Researcher: The target is a GNAT family N-acetyltransferase from Pseudomonadota, possibly just one domain of the protein. The binder is a 94-residue minibinder.

Target sequence: MPPVSVRSYHQDDHDALVALYALAFPDDSPWNAPRRMITDKIAAQPDGLLVGLDDDGTLIASVKAGYDGHRGWINSLAVHPHHRGKGHGKVMMDHALALLNNMGAVKVNLQIRGGNTSLKKYYESLGFEEEPRISMGILTEKGRATIKE

Starting binder: GEELRKEFKRIIRKFKKIALKNPGVIGKVEQKMSNGDTLTLNIKTRFVFVRDSKGRLLEIINLKTVTDKRIDFIFSDGSRVLKKRKLADLLKQQ

Structure prediction before any mutation:
């Protein structure tokens, strides 16, 4: 297994992480959405934006870990397409879970779009269990202003 | 450099012994390095959190899988040098 060094995001990682997010999440506008995702996470919980580096120092993976005082949360697990299938996602997840445990989280949740059976099976292989819950959301004034209805 | 890497490896070996001798114990052990970095062992999980003097998280290490080769990568000039070269290469191309 190739070595992967896991650490928190540094400002110098910005362009590489934007590029990774564009590759991993192609449905979003890579110019605007990735930069906001990074900036907002760093402002909120900088330790929780984790990056994975190969032994050449290339950024090949990332995951967002968050603790809200009640639950830990995993968001935006990304592995560079050319580095998939090599266990890097599990390494990133193990480190994120260890971080959240160290912060005091007793349970960690994530969300999957409905119907994504392959992603569900992937997270089940990592030890997650489906919880039958209804997910409810509402936009804030800031969110409504950003959408510009 | 090389002295910090040796110091880091000594601390990791110490932490491995502590974790082996105290299975299941809830607790943390902290060791400060000569450069101001701090290593914190979570005894129960066997993970080590490396922070600089400003408290920034640098590395998260799983003691159950870590090797000397992995430690060398953590301190590798390649990771830091590649990051510097990557920035410089991007600026030259633009």
């Amino acid at each position: 297994m190739p070595p992967v060094s896991v650490r928190s995001y540094h400002q110098d990682d910005h362009d590489a992480l934007v590029a990774l997010y564009a590759l991993a999440f192609p449905d979003d506008s890579p110019w605007n959405a990735p930069r906001r995702m990074i900036t907002d996470k760093i402002a909120a919980q900088p330790d929780g934006l984790l990056v994975g580096l190969d032994d050449d120092g290339t950024l090949i993976a990332s995951v967002k870990a968050g603790y809200d005082g009640h639950r830990g949360w995993i968001n935006s697990l990304a592995v560079h397409p050319h580095h998939r299938g090599k266990g890097h996602g599990k390494v990133m997840m193990d480190h994120a879970l260890a971080l959240l445990n160290n912060m005091g989280a007793v349970k960690v949740n994530l969300q999957i779009r409905g119907g994504n059976t392959s992603l569900k099976k992937y997270y089940e292989s990592l030890g997650f269990e489906e919880e039958p819950r209804i997910s409810m959301g509402i936009l804030t004034e800031k969110g409504r202003a950003t959408i510009k209805e | 450099g090389e002295e910090l890497r040796k110091e880091f490896k000594r601390i990791i070996r110490k932490f491995k012994k502590i974790a082996l001798k105290n299975p299941g114990v809830i607790g943390k052990v902290e060791q400060k390095m000569s450069n101001g970095d701090t290593l914190t062992l979570n005894i129960k999980t066997r993970f080590v959190f490396v922070r600089d003097s400003k408290g920034r998280l640098l590395e998260i290490i799983n003691l159950k899988t870590v090797t000397d080769k992995r430690i060398d990568f953590i301190f590798s000039d390649g990771s830091r040098v590649l990051k510097k070269r990557k920035l410089a290469d991007l600026l030259k191309q633009q």

Where does it sit?

Modeller: Along the target's N-terminal strand, around Val6, and against the helix carrying His95 and Asn102, with acidic residues such as Asp47 and Asp55 nearby. All structures and binding outcomes here come from computation, not measurement.

Researcher: Each trial alters the best binder so far, the template. Would the swap I61T be expected to raise or lower binding?

Modeller: Lower it sharply, most likely, and the model cannot place the variant with confidence. Binder Ile61, in the fourth strand, has no lasting contact with the target, so contacts don't explain this. A smaller, polar threonine may unsettle that strand.

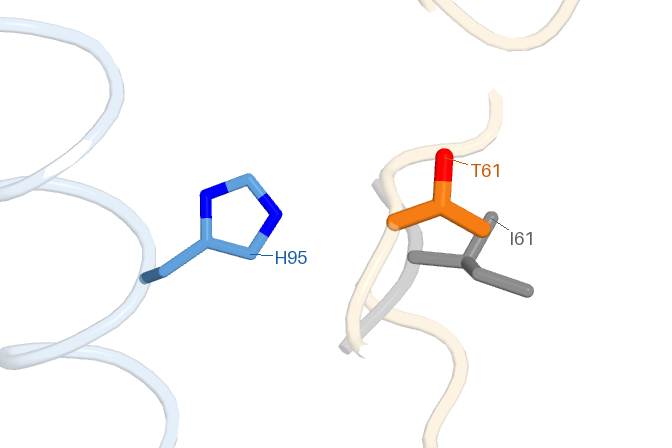
The I61T swap near target His95, with the old side chain gray, the new one orange and target residues blue. These views use one predicted model apiece and draw its polar contacts as dashes; the text counts only contacts that most of the models share.

Researcher: In the model, do L57F, F73V and K86A together tighten or loosen the complex?

Modeller: They loosen the modelled complex greatly, leaving its arrangement uncertain. In the template, the binder's loop residue Leu57 lies against target Asp47 and makes a backbone hydrogen bond to Ser8. Binder Phe73 rests on target Asp55, while Lys86 has no regular partner. Crowding at 57 or lost bulk at 73 could be responsible, but this trial can't separate them.

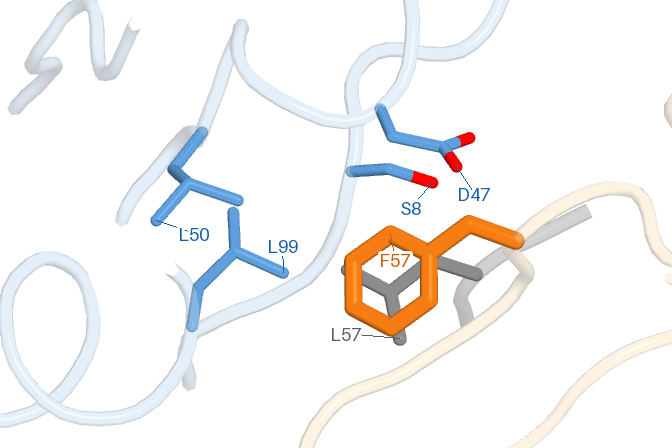
L57F with target Ser8, Asp47, Leu50 and Leu99.

Researcher: Say what N42Y, G78T and L90Y do to the interaction.

Modeller: They are predicted to loosen it severely, with no reliable placement. Binder Asn42 only grazes target Asn101 and Asn102, and Gly78 and Leu90, in the binder's second helix, make no lasting target contact. All three swaps add bulk, which might disturb the fold or the fit, but the contacts identify no culprit.

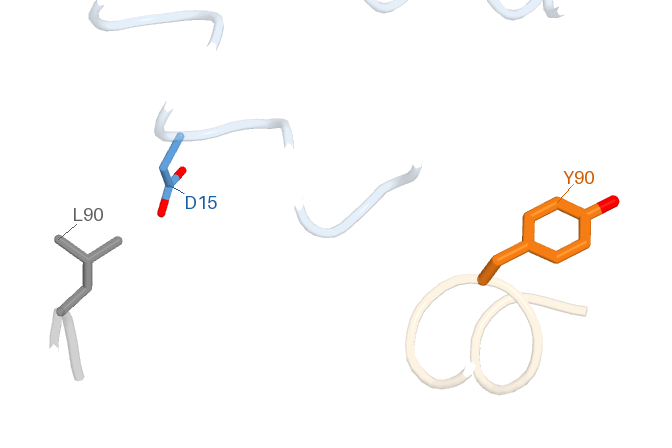
L90Y laid onto the template's pose, with target Asp15.

Researcher: Should L58Y, I60V and F73L go into affinity maturation?

Modeller: No; together they seem to undermine predicted binding badly, and no dependable complex emerges. Binder Ile60 pairs its backbone with target Val6 and nestles against Leu50 and His95, so the shorter valine may leave a gap. But the binder also changes at Leu58, which brushes target Arg7 and Ser8, and loses its aromatic ring at 73, so blame stays open.

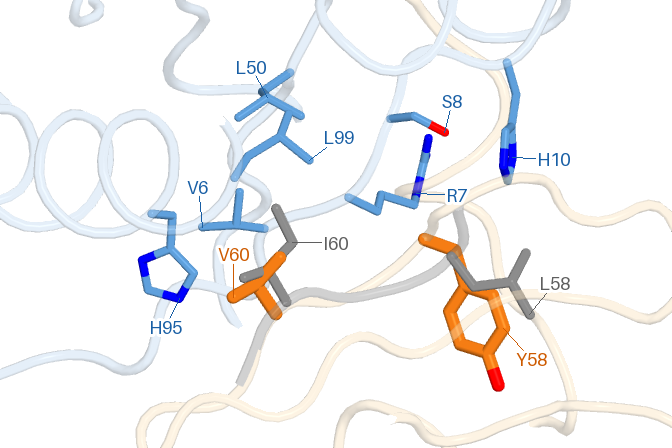
I60V and L58Y laid onto the template's pose, with target residues including Val6, Ser8, Leu50 and His95.

Researcher: What's the binding outcome of S53E?

Modeller: No meaningful shift is predicted, so the template stands. Neither serine nor glutamate in this binder loop engages the target, which probably explains why the charge is tolerated. Binder Leu57 picks up a contact with target Leu99, without evident benefit.

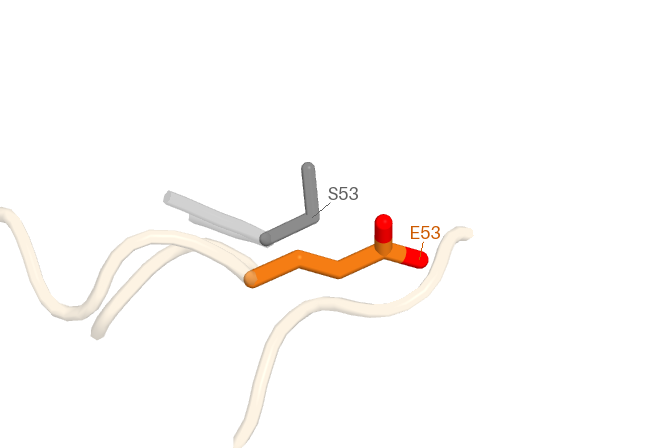
S53E, with no target residue close enough to draw.

Researcher: Would F47N, F73V and L87A be expected to raise or lower binding?

Modeller: Lower it a great deal, most likely; the model is no longer sure where the binder sits. Binder Phe47 covers Asp94, His95 and Ala98 on the target helix, a broad surface that small, polar asparagine would struggle to replace. Yet Phe73 shrinks too, as does Leu87, which skims target Asp12, so no single swap is implicated.

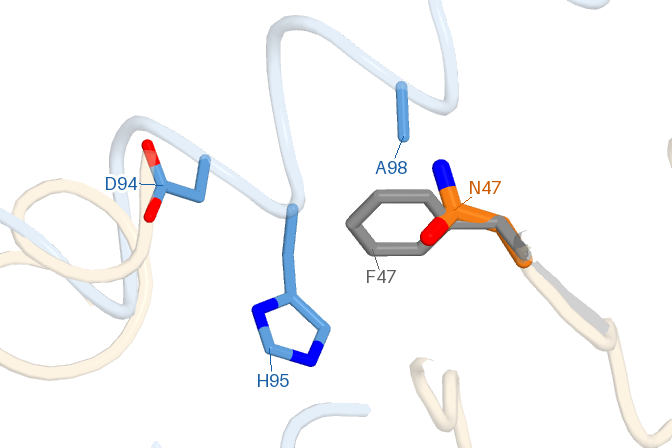
F47N laid onto the template's pose, with target Asp94, His95 and Ala98.

Researcher: Do F15M, S53D and D89E tighten or loosen the modelled complex?

Modeller: Neither; it is about unchanged, and we keep the template. None of these binder positions holds a target contact before or after. Two swaps preserve their chemical character, and position 53 again accepts an acid.

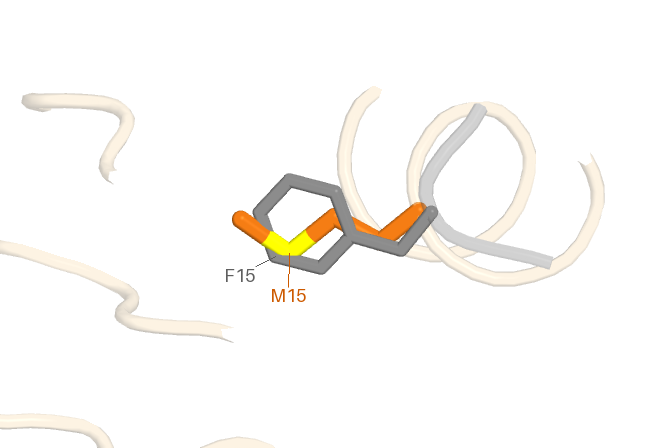
F15M, with no target residue near enough to show.

Researcher: Say what K86R does to the interaction.

Modeller: Nothing notable; the predicted interaction holds, and the swap is set aside. The binder's arginine reaches target Asp56, which the lysine did not. No salt bridge appears, though, and a simple touch there seems to add little.

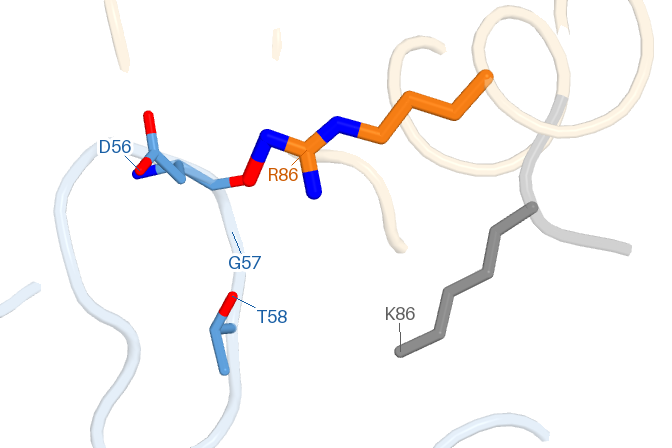
K86R with target Asp56, Gly57 and Thr58, the old binder laid onto the new pose.

Researcher: Should I60W go into affinity maturation?

Modeller: No; it seems to undermine predicted binding heavily, with no trustworthy placement. This time binder Ile60 changes alone. Its side chain fits against target Leu50 and His95 while its backbone hydrogen-bonds to Val6 and His95. Tryptophan is probably too large to fit without prying those backbone bonds apart.

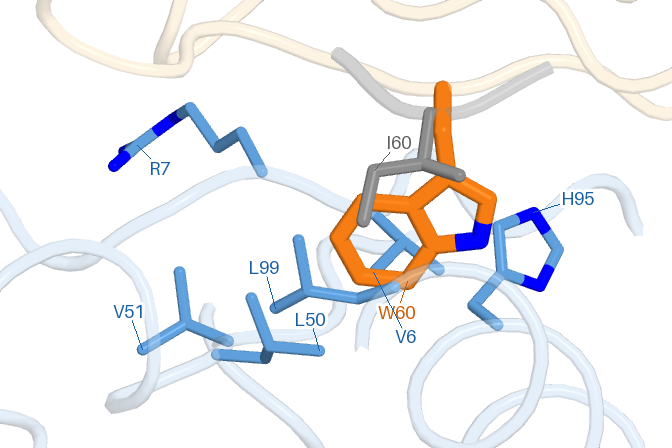
I60W laid onto the template's pose, with target residues including Val6, Leu50, His95 and Leu99.

Researcher: What's the binding outcome of E59A?

Modeller: A large predicted reduction, and the docking becomes uncertain. Binder Glu59, in the fourth strand, only brushes target Ser5, Val6 and Arg7. Such light contacts don't account for so large an effect.

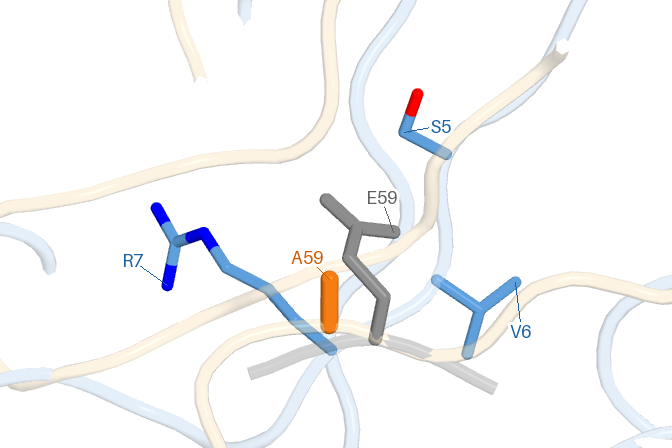
E59A laid onto the template's pose, with target Ser5, Val6 and Arg7.

Researcher: Would R70M be expected to raise or lower binding?

Modeller: Raise it, most likely, and this becomes the template. Arg70, in the binder's second helix, hardly meets target Val4, whereas methionine settles against Pro3. A flexible, nonpolar side chain plausibly suits that proline ring better than a charged one.

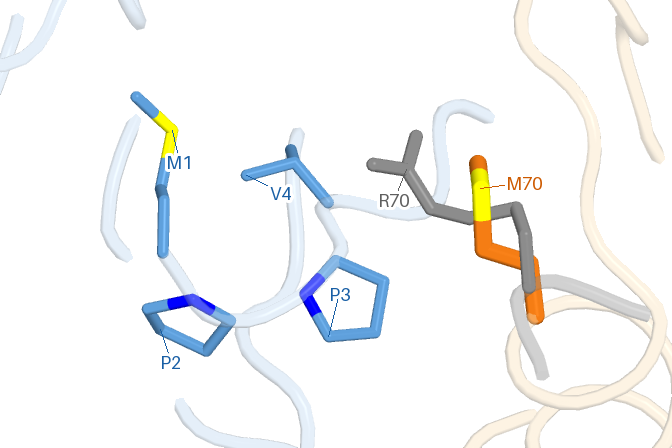
R70M with target Met1, Pro2, Pro3 and Val4.

Researcher: In the model, does E59R tighten or loosen the complex?

Modeller: It tightens the modelled complex, so it joins R70M in the template. Where glutamate made only glancing contact, binder Arg59 hydrogen-bonds to target Ser5 and lies along Arg7, despite their like charges. The binder also shifts: Leu58 pairs its backbone with target Ser8, and Leu57 gains a backbone hydrogen bond to target Asp47 and contact with Leu99. The benefit may owe as much to this reseating as to the arginine's own contacts.

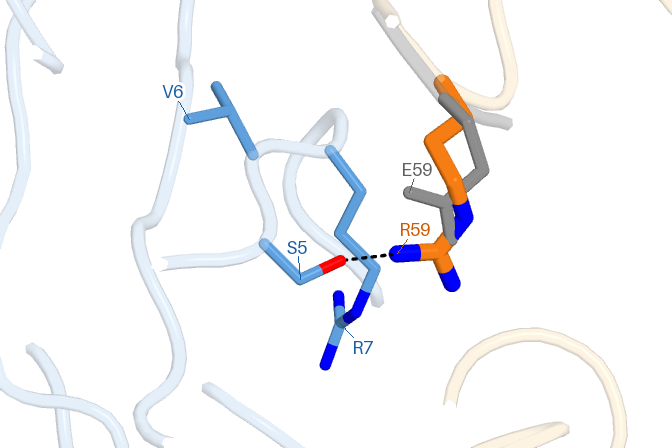
E59R with target Ser5, Val6 and Arg7.

Researcher: Say what K28N does to the interaction.

Modeller: It loosens the predicted interaction, so Lys28 stays. From the binder's first strand, this lysine hydrogen-bonds to target Asn102, and the replacement loses the contact. Asparagine can form hydrogen bonds too, but is probably too short to reach.

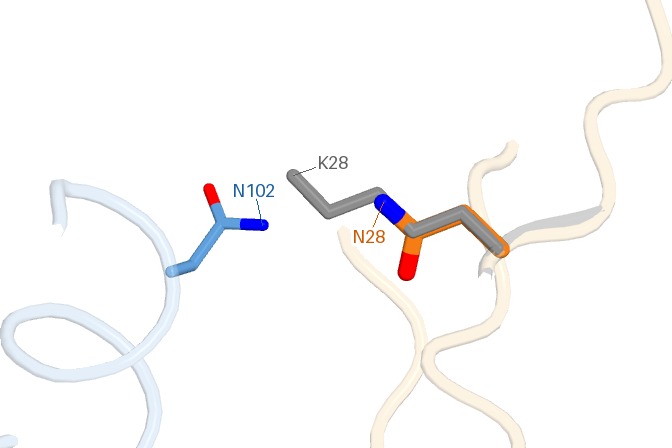
K28N with target Asn102.

Researcher: Should S79K go into affinity maturation?

Modeller: Optional; predicted binding seems unaffected, and the template keeps its serine. Neither residue at binder position 79 engages the target. Nearby, binder Val81 meets target His10 and binder Lys84 meets target Asp12, with no apparent net gain.

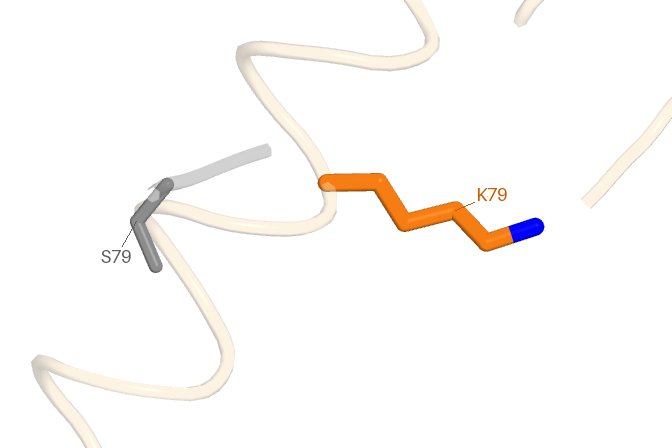
S79K, the old binder laid onto the new pose, with no target residue in drawing range.

Researcher: What's the binding outcome of I26T?

Modeller: No meaningful shift in the prediction, so it isn't carried forward. This binder loop position has no lasting target contact with either side chain. Binder Arg80 comes close to the like-charged target Arg7, at no evident cost.

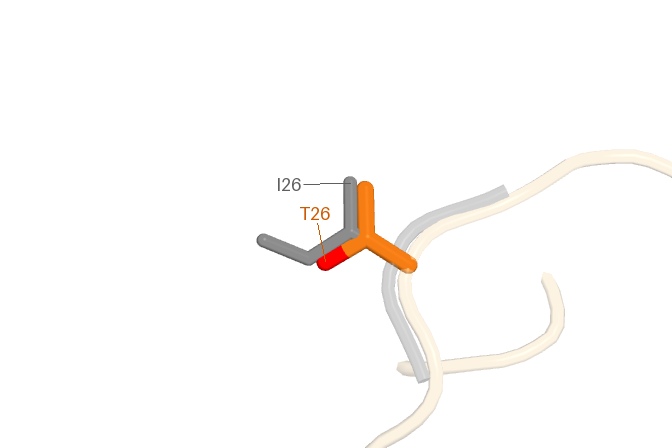
I26T, with no target residue close enough to draw.

Researcher: Would R59A, G78A and A88E be expected to raise or lower binding?

Modeller: Raise it, most likely, and all three enter the template. Binder Glu88 hydrogen-bonds to target Gln11, where alanine made no contact. Ala78, like the glycine before it, has no target partner, but may steady the binder's helix. Ala59 gives up the bond to target Ser5 and only grazes Val6 and Arg7, removing a positive charge beside Arg7, although binder Arg80 moves near it. Binder Leu58 loses its backbone pairing with target Ser8, while Leu57 leans against that serine.

No swap can take sole credit. Alanine at 59 fared very badly in the starting binder, so its effect seems to depend on the surrounding sequence.

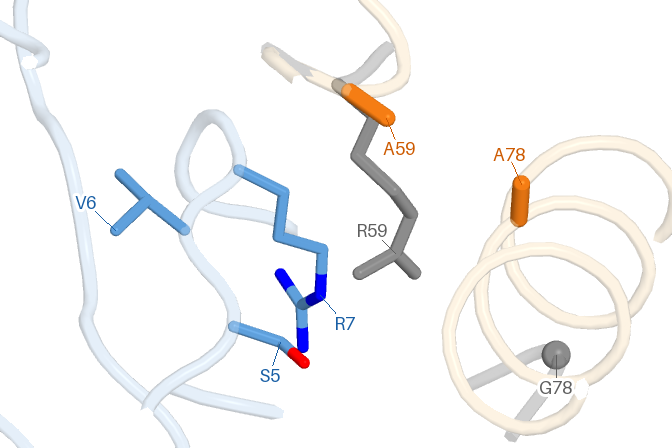
R59A and G78A with target Ser5, Val6 and Arg7.

Researcher: Which design is best overall, and what does this target want?

Modeller: The latest template, which differs from the start by E59A, R70M, G78A and A88E. It is predicted to bind far better, with a confidently modelled interface.

Final binder: GEELRKEFKRIIRKFKKIALKNPGVIGKVEQKMSNGDTLTLNIKTRFVFVRDSKGRLLAIINLKTVTDKMIDFIFSDASRVLKKRKLEDLLKQQ

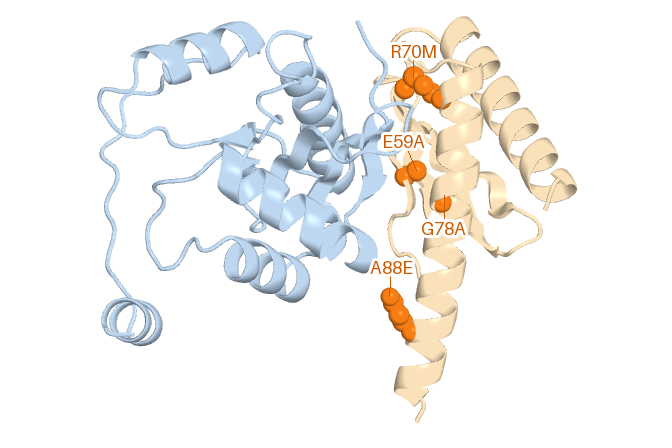
The whole final complex, target pale blue and binder pale orange, with side chains that differ from the start as orange spheres.

Modeller: The predictions favor a binder strand paired with target Val6, with a medium-sized hydrophobic side chain, Ile60, against target Leu50, His95 and Leu99. Binder Leu57 holds target Ser8 and Asp47, Phe47 and Phe49 cover the target helix around Ala98, and Phe73 meets target Ser5, Leu53 and Gly57. Those roles rest on modelled contacts, since Phe49 was never varied and the others changed only in combinations. Single swaps support a nonpolar Met70 at target Pro3 and a long hydrogen-bond donor, Lys28, at target Asn102.

Around these, the final model pairs opposite charges: binder Arg51 with target Asp47, Lys69 with Asp55, Asp77 with Arg7, and both Arg80 and Lys84 with Asp12. Binder Glu88 adds its hydrogen bond to target Gln11.

The predictions argue against tryptophan at binder position 60, threonine at 61, a shortened side chain at 28, and combinations that strip the aromatic rings at 47 and 73. Positions 26, 53 and 79 tolerate the swaps tried, while position 59 needs judging afresh in each background.